Recognition of PqqD by an antibody Fv

The target is coenzyme PQQ synthesis protein D (PqqD) from Breoghania, or possibly one domain of it: MTASTKFVLAGPDVVCEEFDGEFVILDLETGCYFSLNRSASAIWKLLEAGFAPLAIEAALGETIKPLLGSLQDHKLMAPSDEPGNSELDDQARISLGTIENAPTFEVFDDLADLIRADPVHDVDEAAGWPLQKEAIPS

The starting binder is an antibody Fv with heavy-chain and light-chain variable domains: VH: QVQLVQSGAEVKKPGASVKVSCKASGYRFVVFIMHWVRQAPGQGLEWMGRILPVVGLTKYAPRLQDRVTMTRDTSTSTVYMELSSLRSEDTAVYYCARRGSRDKSMAYWGQGTTVTVSS VL: DVVMTQSPLSLPVTLGQPASISCKSSQSLLHSDGKTRLNWFQQRPGQSPRRLIYEASNRSSGVPDRFSGSGSGTDFTLKISRVEAEDVGVYYCMQNLQAPYTFGQGTRLEIK

This is the structural model for those sequences.
Amino acid sequence: MTASTKFVLAGPDVVCEEFDGEFVILDLETGCYFSLNRSASAIWKLLEAGFAPLAIEAALGETIKPLLGSLQDHKLMAPSDEPGNSELDDQARISLGTIENAPTFEVFDDLADLIRADPVHDVDEAAGWPLQKEAIPS
Amino acid sequence: QVQLVQSGAEVKKPGASVKVSCKASGYRFVVFIMHWVRQAPGQGLEWMGRILPVVGLTKYAPRLQDRVTMTRDTSTSTVYMELSSLRSEDTAVYYCARRGSRDKSMAYWGQGTTVTVSS
Amino acid sequence: DVVMTQSPLSLPVTLGQPASISCKSSQSLLHSDGKTRLNWFQQRPGQSPRRLIYEASNRSSGVPDRFSGSGSGTDFTLKISRVEAEDVGVYYCMQNLQAPYTFGQGTRLEIK
């Protein structure tokens, strides 16, 4: 794991959606989804924007290795061959200043049960799911 | 703390539709499956279906799937259950119930909504 | 559909005495994750159902320890070690292994 590299989504089936400042990350291949708390969401946003883990840690004053390890273990993010941005801008620093709790997330597998058990035709009359499965509904 | 507050009682004629709401608070609405269960007067409990709010994906009881629709509004943390082509047999108390935090059972229940179908 | 059969359907009990309710499923409720998808609910007169037991034997938070669940496979039991006046109501078992989820007929517990 390289603390100075850019991290990217681990694959095309990993999709994220933000609800009131907190992300849910969906893995359409496994049917698992991940509920990030506000602190984890702020860090996720900076990783997705291309900031290096080392730069995020320097600005935060705390390690993000446990969260980063979990994201890799669940195949949500992976290090790339590109260097990450070593300098946070003002907006990124402000977003980290809102962190009050340890970054955490929870794993749920209910999506897998619904995708595998739900007949495809049950939702195509409702204008899209699963005819829109390449795009996660919001 | 988890709260589920349902809309008020409804009186309907046969052939009409009813839409019951369940407003959630005290937890992250989009991540937990919500179930609907009904109970006719003096009778037992019948599972109607479930919805996963993050994606709006549903599963309905086969006996009701032609008449029931479950939807959600993530901006208001509310799920809806609509039952169409009402019959007198649909007279019941309708409950929403959320899955457990670490289990898939029905851990938290709304107060119930009485729907009366009479001519 | 998985059929859930409760017995007895009516259960008069003397205060302070034990009570036992049986629930049988038409197929095993053991999920591939090793957890049993059997639940018990209490419904007091005029109230919403309240979950007592999930995964066959786990007591929900706030449920007194006089309530216990046991069993595996297709045969399950809810026990109340000492019945109290507030235990009056109808008790339902439910399976959540496969949709449609199904309840037993209910057992009405009364104080005699």

Numbering is sequential along each chain, not by an antibody scheme. All structures and binding effects described here are computed, and none is measured.

On the target, strands present a largely hydrophobic surface of F19, V24, L26, Y33 and F108, bordered by E22. A neighbouring loop and helix mix acidic D109, D110 and D113 with nonpolar L111, L114 and I115, and W129 lies on a loop nearby. The starting Fv meets this site through heavy-chain residues, mostly in CDR-H1, CDR-H2 and CDR-H3.

Round 1 combines two heavy-chain mutations, L to Y at position 52 in CDR-H2 and K to R at position 104 in CDR-H3. The leucine rests against target Y33, L111 and L114, and the lysine forms salt bridges with target D109, D110 and D113. The variant should bind far less tightly than the starting design, which remains the current lead. No reliable pose emerges, so contacts cannot explain the loss, and neither mutation can be blamed alone.

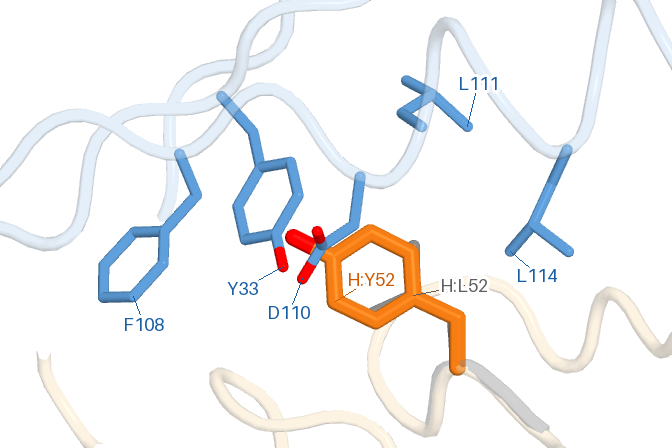
Heavy-chain L to Y at position 52 is overlaid on the earlier pose, with the old side chain gray, the new one orange and target Y33, F108, D110, L111 and L114 blue. These views use one predicted model apiece and draw its polar contacts as dashes; the text follows the consensus of the predictions, so the two can differ.

Round 2 changes V to L at heavy-chain position 55 in CDR-H2, where valine only grazes target L26 and L111. What this produces is weaker predicted binding, and the current lead stands. The leucine reaches target L26, but the pose shifts and heavy-chain L52 loses target L111. The longer side chain may gain its contact at a neighbour's expense.

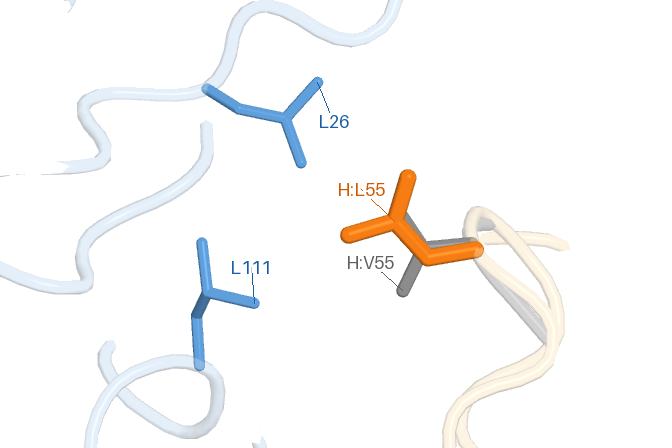
Heavy-chain V to L at position 55 appears beside target L26 and L111, with the old binder overlaid on the new pose.

Round 3 changes R to F at position 28 and F to Y at position 32, both in heavy-chain CDR-H1. The arginine forms a salt bridge with target E22 and hydrogen bonds to target S35 and the backbone of E22, F23 and L36. Heavy-chain F32 lies against target F108. The predicted verdict is stabilizing for binding, and both mutations are carried forward. In a shifted pose, heavy-chain F28 covers target F19, E22 and V24, while heavy-chain Y32 keeps the contact with target F108. A ring plausibly suits this hydrophobic patch better than a charge that is costly to desolvate, although the mutations are not tested separately.

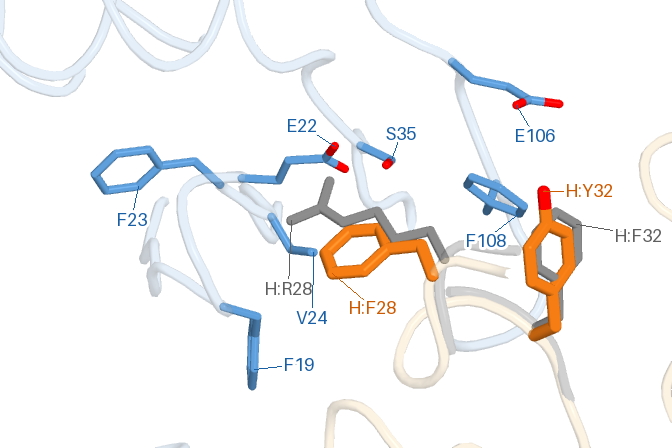
Heavy-chain R to F at position 28 and F to Y at position 32 are shown with target F19, E22, V24, S35 and F108.

Round 4 changes I to V at heavy-chain position 33, a CDR-H1 residue touching target D110. The mutation increases predicted affinity, and the variant becomes the current lead. Valine keeps the same contact as the pose adjusts. A smaller side chain may fit more easily beside the aspartate, but the contacts alone do not explain the gain.

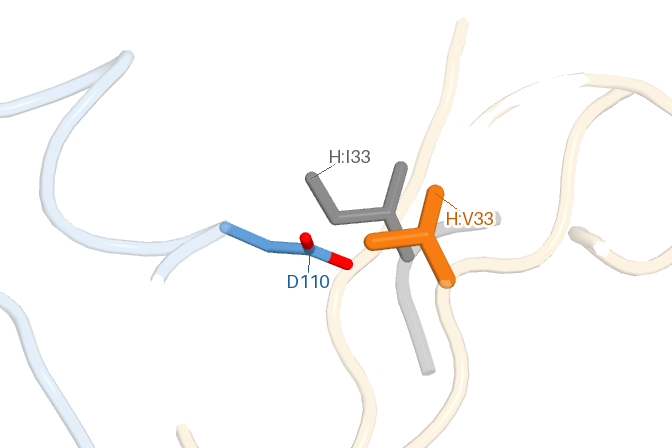
Heavy-chain I to V at position 33 is shown with target D110.

Round 5 changes V to T at heavy-chain position 55, where valine now touches target W129. Computed binding stays about level, and valine is retained. The pose shifts, leaving threonine only brushing target L26 and L111. Taken with the leucine result, this suggests that size matters more here than polarity.

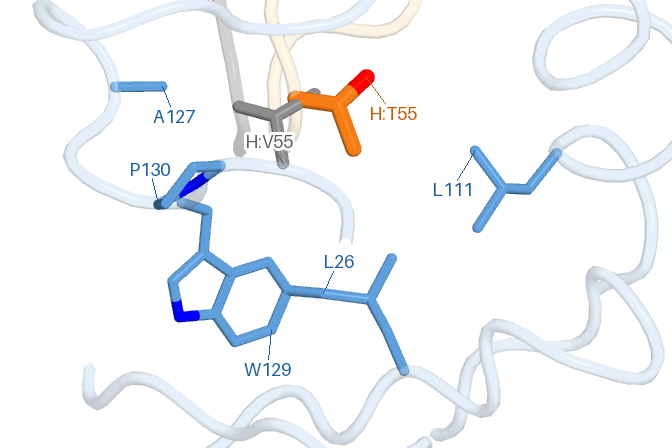
Heavy-chain V to T at position 55 is shown among target L26, L111 and W129.

Round 6 changes R to E at heavy-chain position 50 in CDR-H2, where arginine makes only marginal contact with target D113 and L114. With glutamate in place, modelled binding is stronger than for the current lead, and the mutation is kept. In the new pose, the glutamate lies against target L111, heavy-chain L57 reaches target I115, and heavy-chain K59 gains contact with target L114 and a salt bridge to target D113. Meanwhile, heavy-chain L52, T74 and K104 lose target L111, F19 and D113, respectively. Removing a long, poorly engaged cation probably lets CDR-H2 settle against the helix, even though the replacement is an acid near an acidic surface.

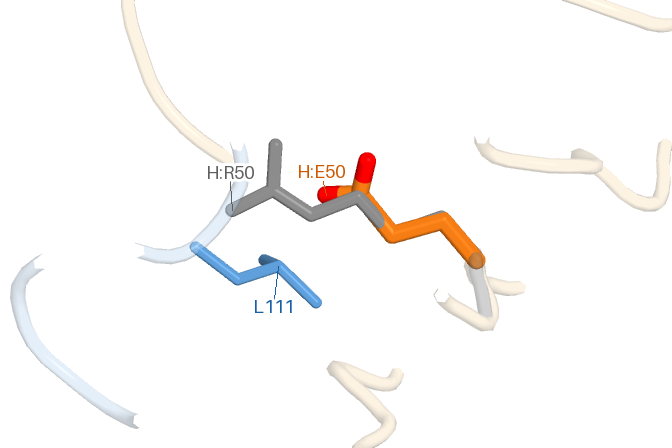
Heavy-chain R to E at position 50 appears beside target L111, with the old binder overlaid on the new pose.

Round 7 changes V to P at heavy-chain position 33, where valine sits against target D110. The variant should bind about as well as the current lead, and it is not adopted. Proline also touches target D110, while close packing on that aspartate passes from heavy-chain R99 to heavy-chain K104. Either compact side chain seems to serve.

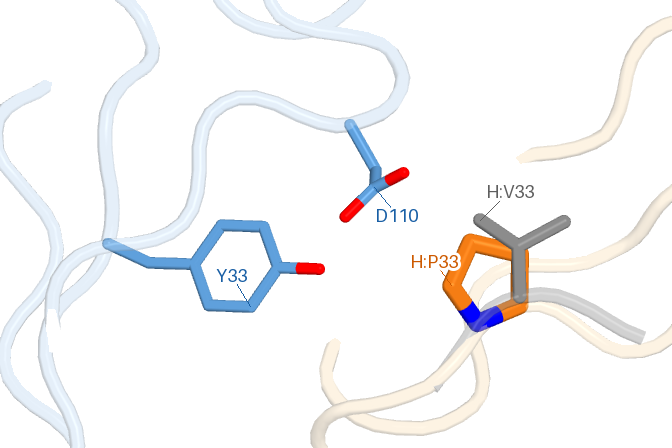
Heavy-chain V to P at position 33 is shown with target Y33 and D110.

Round 8 changes R to A at heavy-chain position 99 in CDR-H3. The arginine lies along target F108 and D110 and forms a salt bridge with the latter. What the mutation produces is far weaker predicted binding, so arginine stays. Alanine holds no steady contact, the pose moves, and heavy-chain E50 loses target L111 while heavy-chain K59 loses its salt bridge. New contacts from heavy-chain L52 to target L111 and from the heavy-chain V54 backbone to target W129 do not compensate. The arginine appears to be an anchor, supplying both packing and charge pairing.

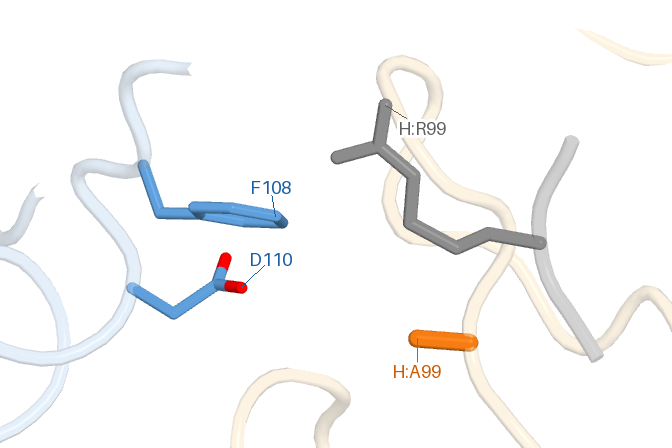
Heavy-chain R to A at position 99 is shown with target F108 and D110.

Round 9 changes F to V at heavy-chain position 28, whose ring covers target F19, E22 and V24. The computed verdict is strongly destabilizing for binding, and phenylalanine stays. Valine scarcely reaches target E22, and in the shifted pose heavy-chain V31 loses its packing against target Y33 and F108. Hydrophobicity alone seems insufficient without the reach of the ring.

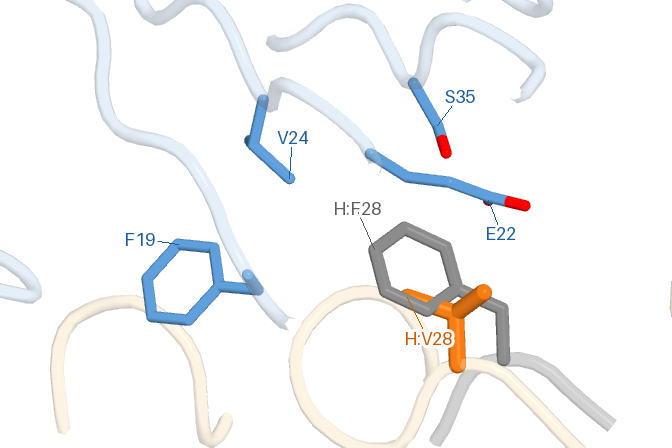
Heavy-chain F to V at position 28 is shown with target F19, E22, V24 and S35.

Round 10 changes L to V at heavy-chain position 57 in CDR-H2, where leucine meets target L114 and I115. The mutation leaves predicted affinity essentially unaltered and is not kept. As the pose shifts, valine touches target L111 and L114, and heavy-chain V55 takes over target I115, which may offset the shortening. The salt bridge from heavy-chain K59 to target D113 disappears without evident net cost.

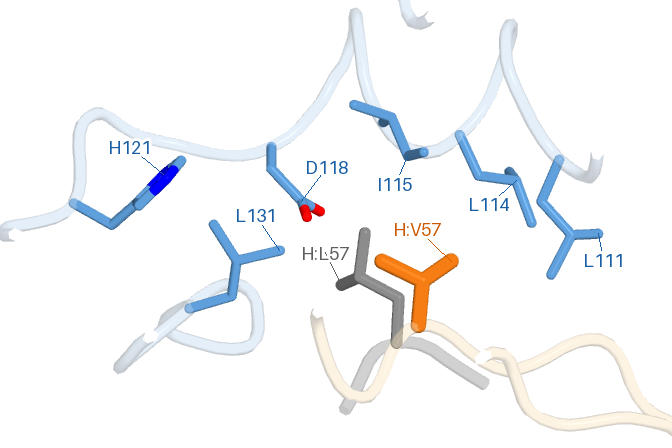
Heavy-chain L to V at position 57 is shown with target L111, L114 and I115.

Round 11 changes V to Y at heavy-chain position 54 in CDR-H2, where valine contacts target F19, V24 and W129. Binding is expected to stay roughly level, and the current lead is unchanged. Tyrosine keeps target F19 and V24 and exchanges W129 for L26 and Y33, while the pose shifts and heavy-chain K59 again loses its salt bridge. There seems to be room for a ring, with gains and losses cancelling.

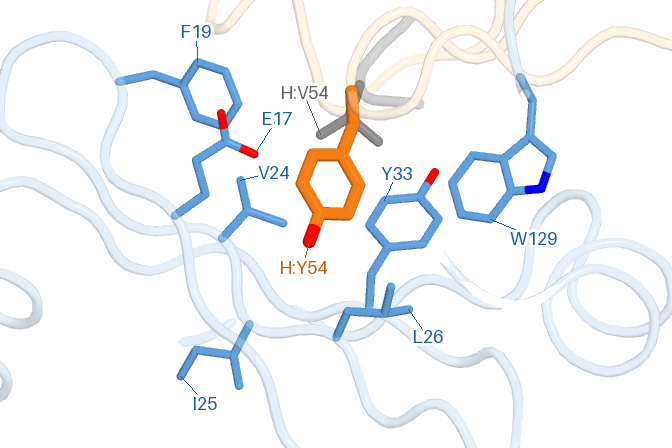
Heavy-chain V to Y at position 54 is shown among target F19, V24, L26, Y33 and W129.

Round 12 pairs heavy-chain V to F at position 33 with E to R at position 50. The valine touches target D110, and the glutamate target L111. With both mutations in place, predicted binding is far weaker than for the current lead, and neither is kept. Phenylalanine still meets target D110, but arginine only skims target L114. Heavy-chain L57 and K59 lose the helix contacts gained in round 6, and new contacts elsewhere, including a salt bridge from heavy-chain K104 to target D110, fail to compensate. Both mutations run against earlier favorable changes, so both may contribute.

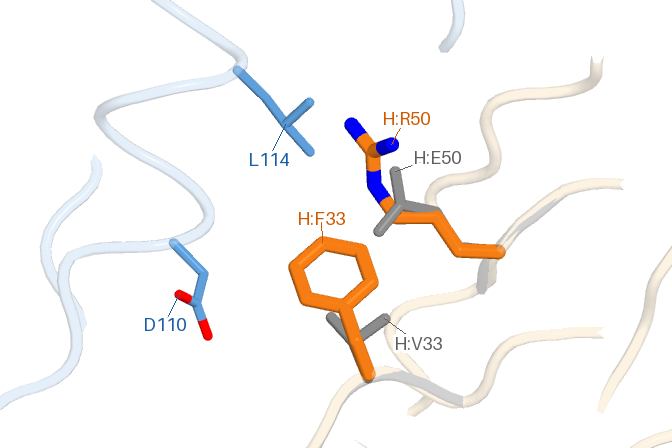
Heavy-chain V to F at position 33 and E to R at position 50 appear with target D110 and L114, with the old binder overlaid on the new pose.

Round 13 changes L to Y at heavy-chain position 52, this time alone. The leucine now rests on target Y33. The variant should bind less tightly than the current lead, so leucine stays. Tyrosine instead contacts target D110, L111 and L114, and the pose shifts. Heavy-chain V54 trades target F19 for Y33, heavy-chain V55 replaces heavy-chain E50 against target L111, and heavy-chain L57 loses target I115. The larger ring probably unsettles CDR-H2, which would also fit round 1.

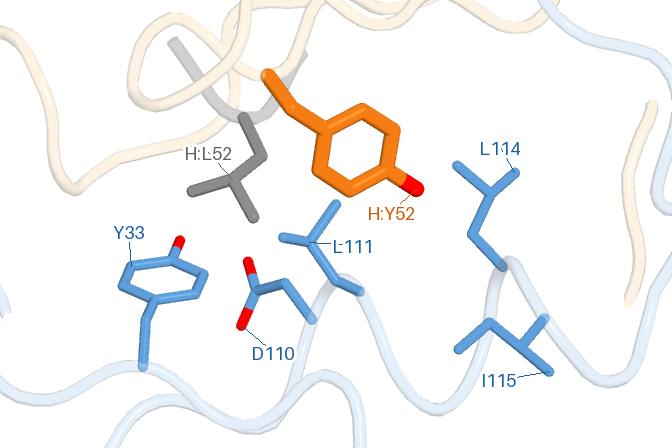
Heavy-chain L to Y at position 52 is shown with target Y33, D110, L111, L114 and I115.

Round 14 combines heavy-chain Y to H at position 32 with K to S at position 104. The tyrosine lies against target F108, and the lysine pairs with target D109. Predicted binding drops sharply, and the current lead stands. Histidine keeps the contact with target F108, but serine merely grazes target D110. In the altered pose, heavy-chain L52 regains target L111 and heavy-chain K59 loses its salt bridge. Removing a positive charge beside the acidic loop is a plausible cause, though the histidine may share the blame.

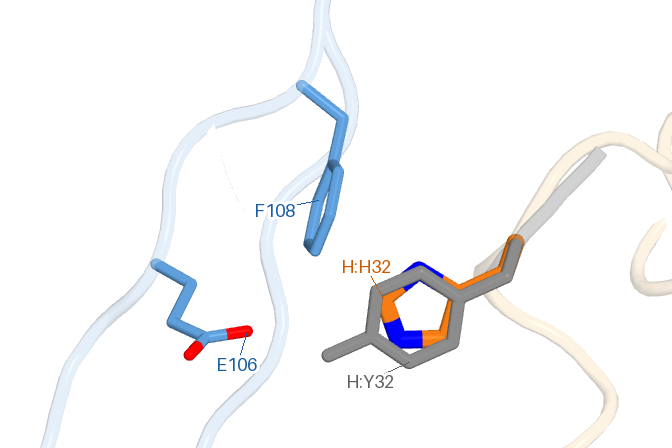
Heavy-chain Y to H at position 32 is shown with target E106 and F108.

The best design overall is the lead from round 6, carrying heavy-chain F28, Y32, V33 and E50 and predicted to bind far more tightly than the start: VH: QVQLVQSGAEVKKPGASVKVSCKASGYFFVVYVMHWVRQAPGQGLEWMGEILPVVGLTKYAPRLQDRVTMTRDTSTSTVYMELSSLRSEDTAVYYCARRGSRDKSMAYWGQGTTVTVSS VL: DVVMTQSPLSLPVTLGQPASISCKSSQSLLHSDGKTRLNWFQQRPGQSPRRLIYEASNRSSGVPDRFSGSGSGTDFTLKISRVEAEDVGVYYCMQNLQAPYTFGQGTRLEIK

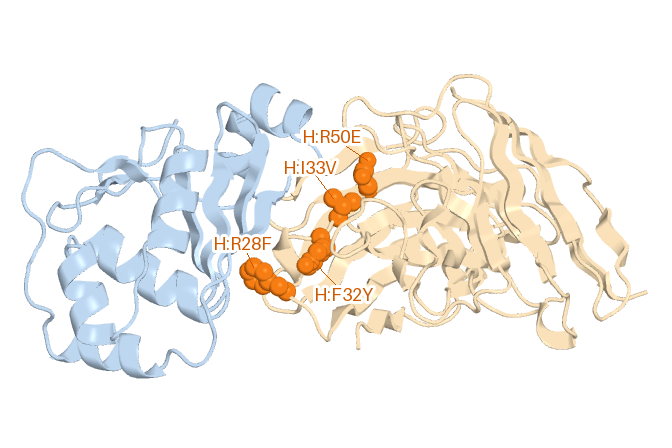
The whole final complex is shown with the target pale blue, the binder pale orange and the side chains that differ from the start as orange spheres.

Against this target, the predictions favor nonpolar contact with the strands and helix, joined to positive charge at the acidic loop. The clearest anchors are an aromatic ring at heavy-chain position 28, over target F19 and V24, and arginine at heavy-chain position 99, against target F108 and D110. Heavy-chain Y32 on target F108 and heavy-chain K104 at target D109 are supported only by paired mutations. The salt bridge from heavy-chain R102 to target E106 and the hydrogen bond from the heavy-chain V31 backbone to target Y33 are modelled but untested.

Elsewhere in the heavy chain, the predictions favor compact valine or proline at position 33, glutamate over arginine at 50 and leucine at 52. They tolerate tyrosine at 54, threonine at 55 and valine at 57, without gain. They argue against cutting back the anchors at 28 and 99, and against added bulk at 33, 52 or 55.